# Fitting a minibinder to a Bacteroidota acyl carrier protein

The binder covered a mostly hydrophobic helical face of an acyl carrier protein from Bacteroidota, with charged side chains around its edges. All structures here came from computation, and every gain or loss in binding was a prediction, never a measurement.

Target sequence: MENKTNQRTLYKVLRKTGVRRDRIKLEASFTDDLNFDQVDWALFVFYLEGLFKIQLEDQEITELSLVNDTLEIVNKRTKVEFS

Starting 81-residue binder: EEFAKLSPEEIIRVARFSKPYMALILEYIKARKKKDSREALSEAIEMIRQLARRLKRKGVSPEVIELVVEVLIKMAKEELQ

This is the structural model for those sequences.
């Protein structure tokens, strides 16, 4: 399933960025719950774009607040299009 | 977070700049196959130091260089261990 695969990949991105498994939740805030600093953001962007093989718009990245916001973006980018 | 160091746009550029350089490091280390991870990491750190010296010579700001170096070292630790 694409959604479950993307969620697993996103959690892998967070682990590679350095986030402990027990802190990873869709409702977690990058700033308030995960305490991202500038290094964390750089690592996150690197692994996110690398593992999903996408390039986000700068605005999409700067507007991220919750882990779930990222999942929504990647789900849109990886959807097989039909409709 | 220390927001005064770099703008969000600069942070994004560092992430994207670091991608091809890390790829070069990993290809180089893989070509030397079966190297223990400590030696591989030491070689990666030396390559990153050489990059930092080149960036300094090109006039890149210390804050950008510091972020690039820290990011690449953490990437190397993750990928080589």
């Amino acid at each position: 399933m694409e959604n479950k695969t993307n969620q697993r990949t996103l959690y892998k991105v967070l682990r590679k960025t350095g986030v402990r498994r027990d802190r990873i939740k869709l409702e977690a805030s990058f700033t308030d719950d995960l305490n991202f600093d500038q290094v964390d953001w750089a690592l996150f962007v690197f692994y996110l774009e690398g593992l999903f093989k996408i390039q986000l718009e700068d605005q999409e990245i700067t507007e991220l607040s919750l882990v779930n916001d990222t999942l929504e973006i990647v789900n849109k980018r990886t959807k097989v299009e039909f409709s | 977070e220390e927001f005064a160091k770099l703008s969000p746009e600069e942070i994004i550029r560092v992430a994207r700049f670091s991608k091809p350089y890390m790829a070069l490091i990993l290809e180089y280390i893989k070509a030397r196959k079966k190297k223990d991870s400590r030696e591989a990491l030491s070689e990666a750190i030396e390559m990153i130091r050489q990059l930092a010296r080149r960036l300094k010579r090109k006039g890149v700001s210390p804050e950008v260089i510091e972020l690039v170096v820290e990011v690449l070292i953490k990437m190397a630790k993750e990928e080589l261990q």

The binder met this face with its first and third helices. Each variant was built on the working design, the best one up to that point, and compared with it.

## Helix 1, from the leading loop to position 31

The first variant combined K5Y, I12M and A15L. The binder's K5, in a loop, had grazed target Q38, while I12 lay against target D58 and I61, and A15 against A42 and V45. It was predicted to bind far more weakly. No reliable pose emerged, so any of the three larger side chains could have been responsible.

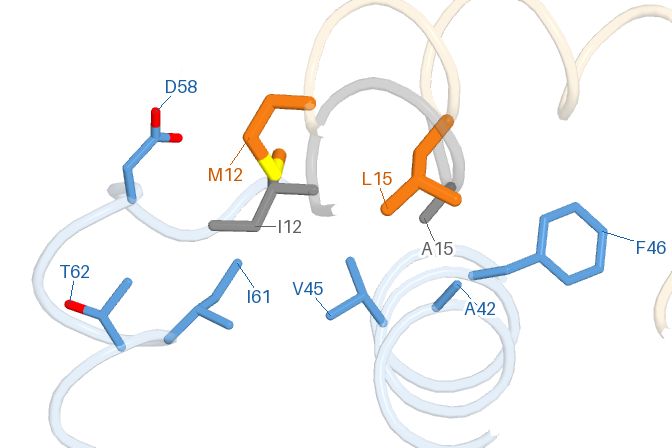
I12M and A15L laid onto the earlier pose, with old side chains in gray, new ones in orange and target residues, including A42, V45, D58 and I61, in blue. In every panel, a dashed line is a polar contact in that particular model; the text goes by what most predictions agree on, which may be fewer bonds.

A15L came next with S18L and E79K. The binder's S18 had no lasting target contact, but E79 formed a salt bridge with target K16 and a hydrogen bond to Y47. These swaps were expected to hurt badly, and the binding mode was uncertain. A lysine facing target K16 would replace attraction with repulsion, which may have contributed.

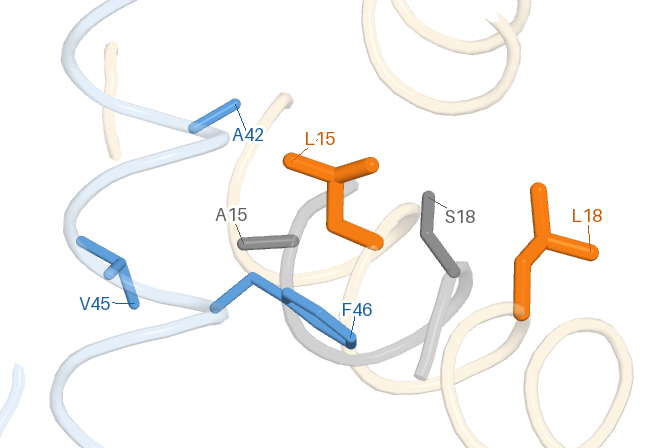
A15L and S18L laid onto the earlier pose, near target A42, V45 and F46.

Another variant paired A15L with E70I, replacing a helix 3 glutamate that rested on target V39. Predicted binding weakened, again without a trustworthy pose. Leucine may have been too long for the space beside target A42 and V45, although it was never tried alone.

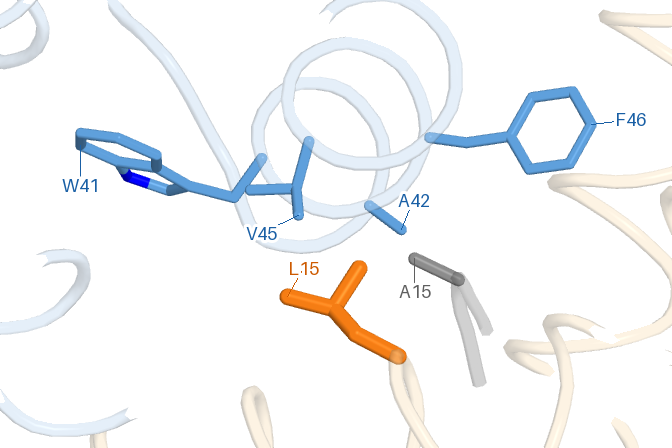
A15L beside target W41, A42, V45 and F46.

A31E changed a helix 1 alanine that made no steady contact with the target. The variant was predicted to bind more weakly and could not be placed with confidence. The contacts offered no explanation.

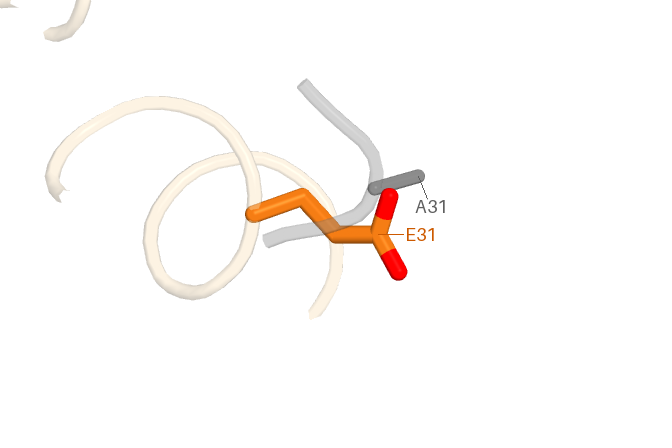
A31E laid onto the earlier pose, with no target residue near enough to draw.

## The charged edges around target K16 and E49

I45V and E78V were made together. The binder's I45, in helix 2, had no regular target contact, whereas E78, in helix 3, packed against target K16 and formed a salt bridge with it. This variant was predicted to bind more tightly and became the working design.

V45 stayed off the interface, and V78 nestled against target K16 and G18. Elsewhere, binder K74 gained a salt bridge with target D40, and M75 lost touch with F46. Valine plausibly suited the nonpolar stem of the lysine and the room beside the glycine, though I45V may have shared the credit.

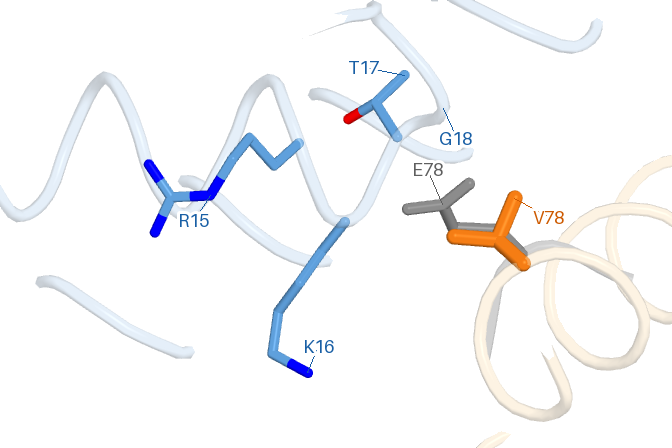
E78V near target R15, K16, T17 and G18, with the old binder laid onto the new pose.

K19R and P62E followed. The binder's K19 had leaned on target F46, and P62, in helix 3, had no steady partner on the target. The prediction was for much weaker binding. R19 kept F46 and added a salt bridge with target E49, while E62 made no lasting contact, so the interface did not explain the loss.

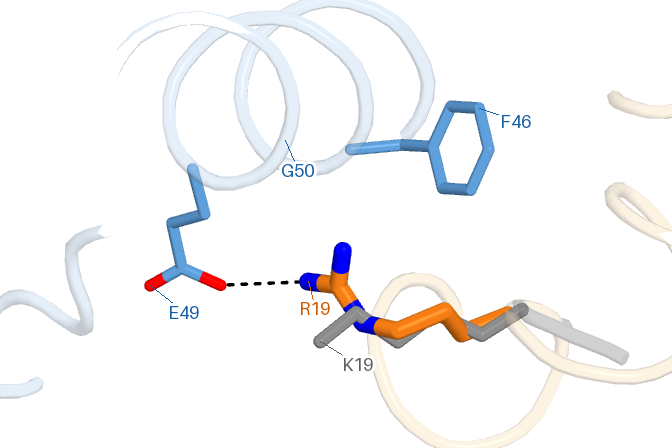
K19R beside target F46, E49 and G50.

K5N was then paired with R16V. Binder K5 only brushed target Q38, but R16 formed salt bridges with target E49 and D58, packed against Q55 and hydrogen-bonded to the backbone of L56. The pair was expected to hurt severely, and no dependable pose was found. Valine can make none of those side-chain polar bonds, so R16V was the likelier cause.

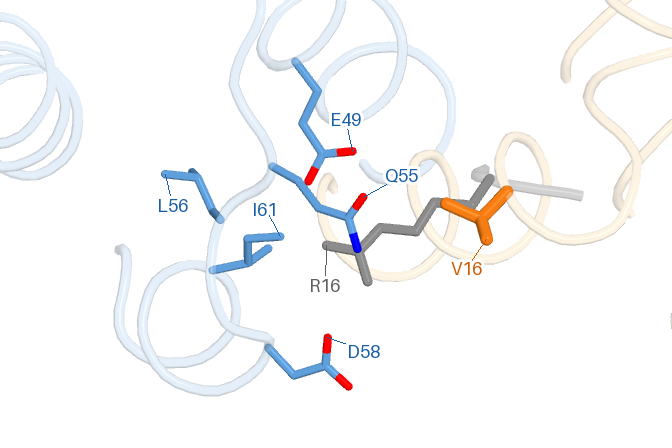
R16V laid onto the earlier pose, among target E49, Q55, L56, D58 and I61.

## Helix 1 along target W41, F46 and I61

I11M and L26G altered a binder isoleucine seated on target Q38, W41 and A42, and a leucine that just reached Y47. The variant was predicted to bind more weakly.

M11 kept W41 and reached I61 but left Q38 and A42, and G26 had no steady contact. Binder L6 picked up target D37 and Q38, and I12 picked up T62, while R16 lost Q55 and L67 lost Q38 and V39. Methionine may have shifted the packing, or glycine may have loosened the helix.

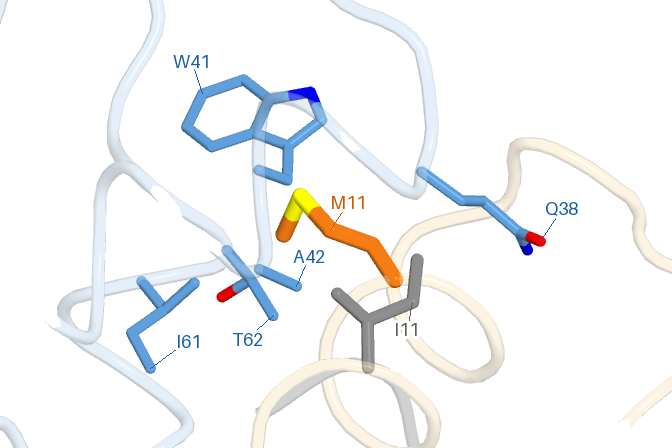
I11M among target Q38, W41, A42, I61 and T62.

The next swaps were I12M, L26V and E79A, at binder positions touching target D58 and I61, Y47 (lightly), and K16 and Y47, respectively. Binding was predicted to be far weaker, with no convincing pose. Alanine could not keep the polar bonds of E79, but the other swaps may also have mattered.

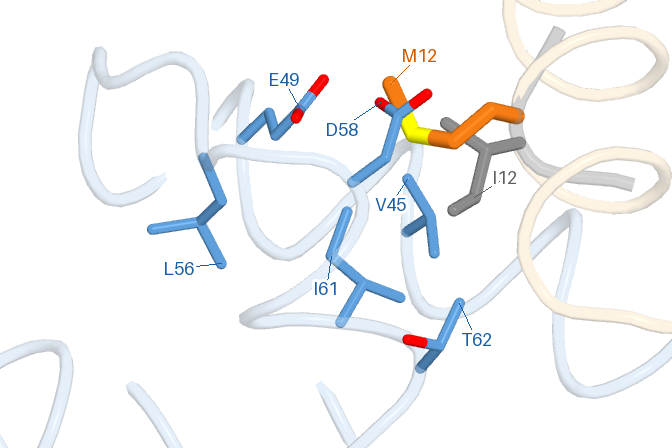
I12M laid onto the earlier pose, near target V45, D58, I61 and T62.

K19R was also tried alone, replacing the lysine that lay on target F46. It was expected to hurt greatly, and the complex could not be modelled reliably. Why such a conservative swap cost so much was unclear.

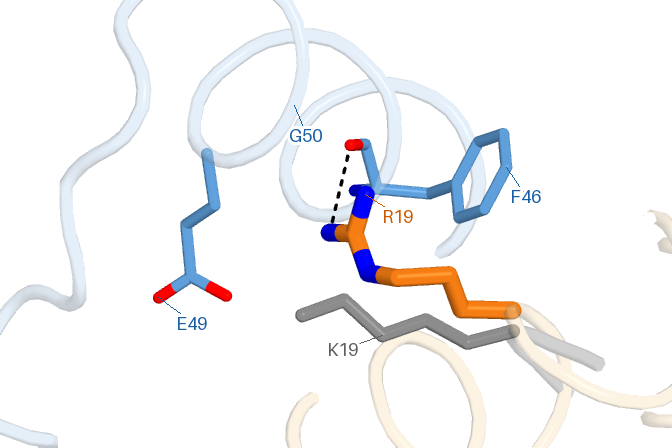
K19R on its own, near target F46, E49 and G50.

K19R then appeared with P8L and L41F. The binder's P8 had touched target T62, while L41, in helix 2, had no steady target contact. This combination was predicted to bind more tightly, and all three swaps entered the working design.

L8 reached target W41 as well as T62, R19 lay on F46 and bridged to E49, and F41 stayed off the interface. Binder E9 also gained target T62, I12 gained V45, and K74 hydrogen-bonded to the backbone of T17. Since K19R had fared poorly alone, the benefit presumably depended on leucine covering the tryptophan, on an indirect effect of F41, or on both.

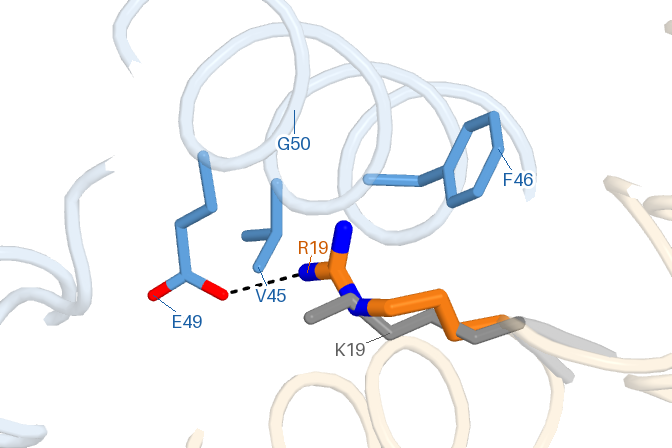
K19R, from the variant with P8L and L41F, beside target V45, F46, E49 and G50.

I12A and L26H came next. By then, binder I12 packed against target V45, D58 and I61, and L26 against F46. Much weaker binding was predicted. A12 kept only I61, and H26 left F46 and merely skimmed Y47, so lost nonpolar packing at both sites was a reasonable explanation.

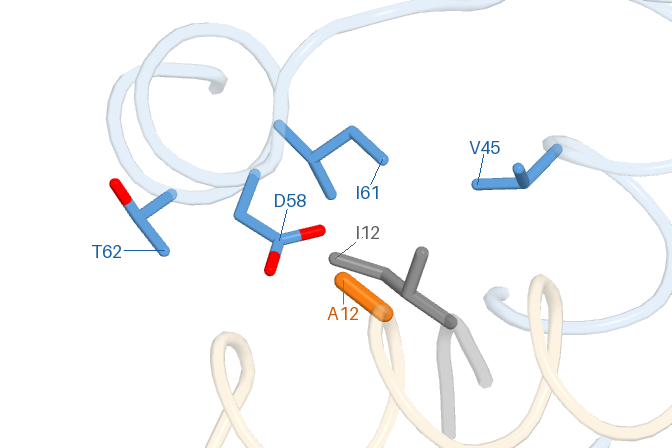
I12A near target V45, D58, I61 and T62.

Another variant joined I11M and I12V, at the two helix 1 isoleucines spanning target W41 and I61, with K74L. That helix 3 lysine had lain across target V39 and L43, bridged to D40 and hydrogen-bonded to the backbone of T17. The set was expected to hurt heavily and gave no credible pose. Leucine could mimic the lysine's nonpolar stem but not its charged tip, which may have compounded the changes in helix 1.

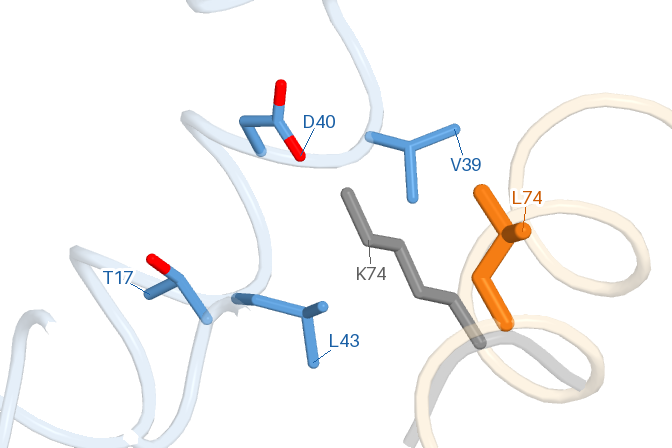
K74L laid onto the earlier pose, near target T17, V39, D40 and L43.

## Around target A42 and F46

L26Y and L67F put aromatic rings where binder leucines had touched target F46 (from helix 1) and Q38 and V39 (from helix 3). The variant was predicted to bind more tightly and took over as the working design.

Y26 packed against target Y47 and hydrogen-bonded to K16, and F67 added A42 to its earlier partners. Binder A23 and M75 gained target F46, while I12 lost V45 and E70 lost V39. Tyrosine seemed suited to a spot offering both a ring and a polar partner, and phenylalanine to the room over a small alanine, but their effects were not separated.

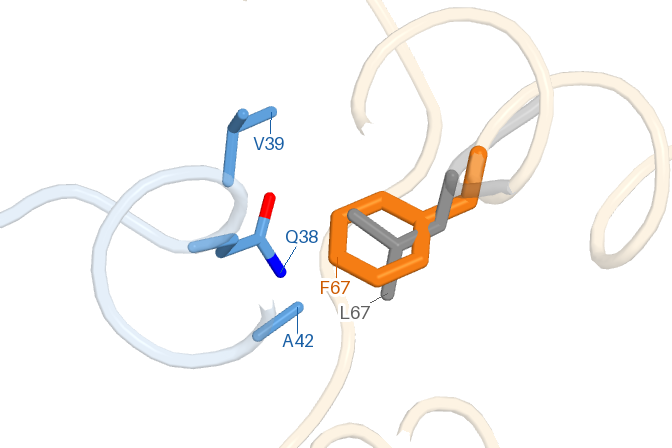
L67F against target Q38, V39 and A42.

A15V slightly enlarged the binder alanine facing target A42 and V45. This swap was expected to help, and it was kept. V15 held both contacts and added F46. Binder R19 gained a hydrogen bond to the backbone of F46, and Y26 packed against that residue as A23 let go. Valine probably filled a small gap that the longer leucine may have overfilled, though leucine was only tried in the starting design, with other swaps.

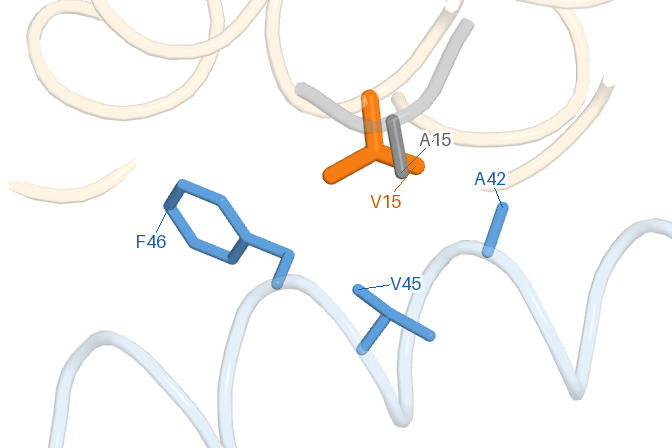
A15V against target A42, V45 and F46.

A23E replaced a binder alanine at the fringe of target F46. Predicted binding was essentially unchanged, so the working design kept alanine. E23 did pack against F46, but a charged side chain probably gained little from an aromatic neighbor.

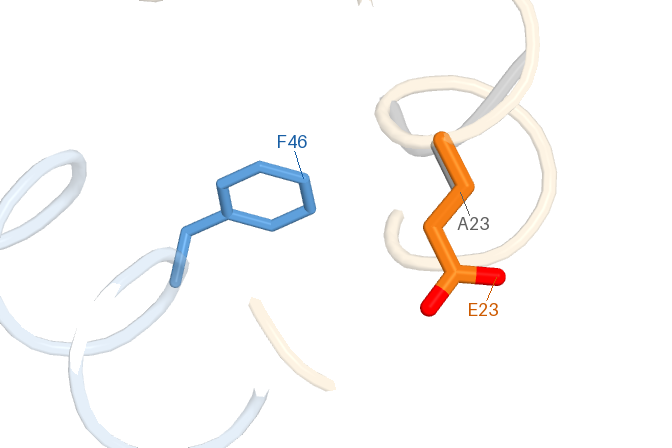
A23E beside target F46.

## What this target wants

The best design overall carried P8L, A15V, K19R, L26Y, L41F, I45V, L67F and E78V. It had a confidently modelled interface and was predicted to bind far more tightly than the starting binder.

Final sequence: EEFAKLSLEEIIRVVRFSRPYMALIYEYIKARKKKDSREAFSEAVEMIRQLARRLKRKGVSPEVIEFVVEVLIKMAKVELQ

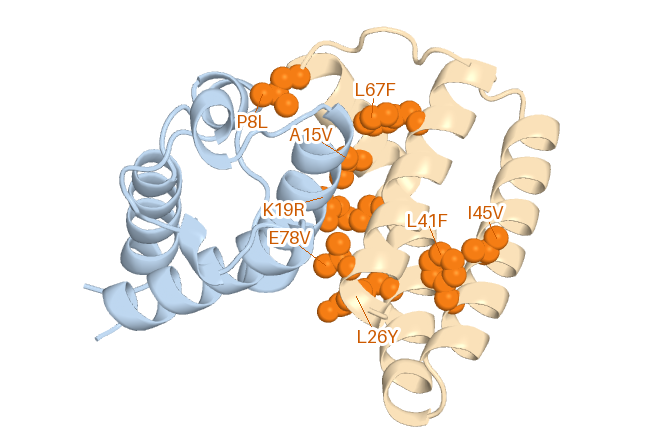
The final complex, with the target in pale blue, the binder in pale orange and side chains that differ from the start as orange spheres.

The predictions favored close-fitting hydrophobic side chains over the target's central face. From binder helix 1, L8, I11 and I12 together covered target W41 and I61, and a compact V15 fitted among A42, V45 and F46. From helix 3, F67, V71 and M75 covered target V39, A42, L43 and F46. Of the adopted swaps, only A15V showed its predicted benefit alone.

At the edges, the favored design kept long, charged binder side chains: R16 for target E49 and D58, K74 for D40, and E79 for K16. Binder Y26 and V78 surrounded that same lysine with a hydrogen bond and nonpolar packing. R19 reached target E49, but was favored only alongside P8L and L41F.

The predictions argued against leucine at binder position 15, replacing I11 or I12, putting glycine, valine or histidine at 26, and removing the charged partners at 16, 74 or 79. Those warnings all came from combined swaps, so each is tentative. An extra contact did not guarantee tighter predicted binding, and even a swap away from the interface, A31E, was expected to hurt.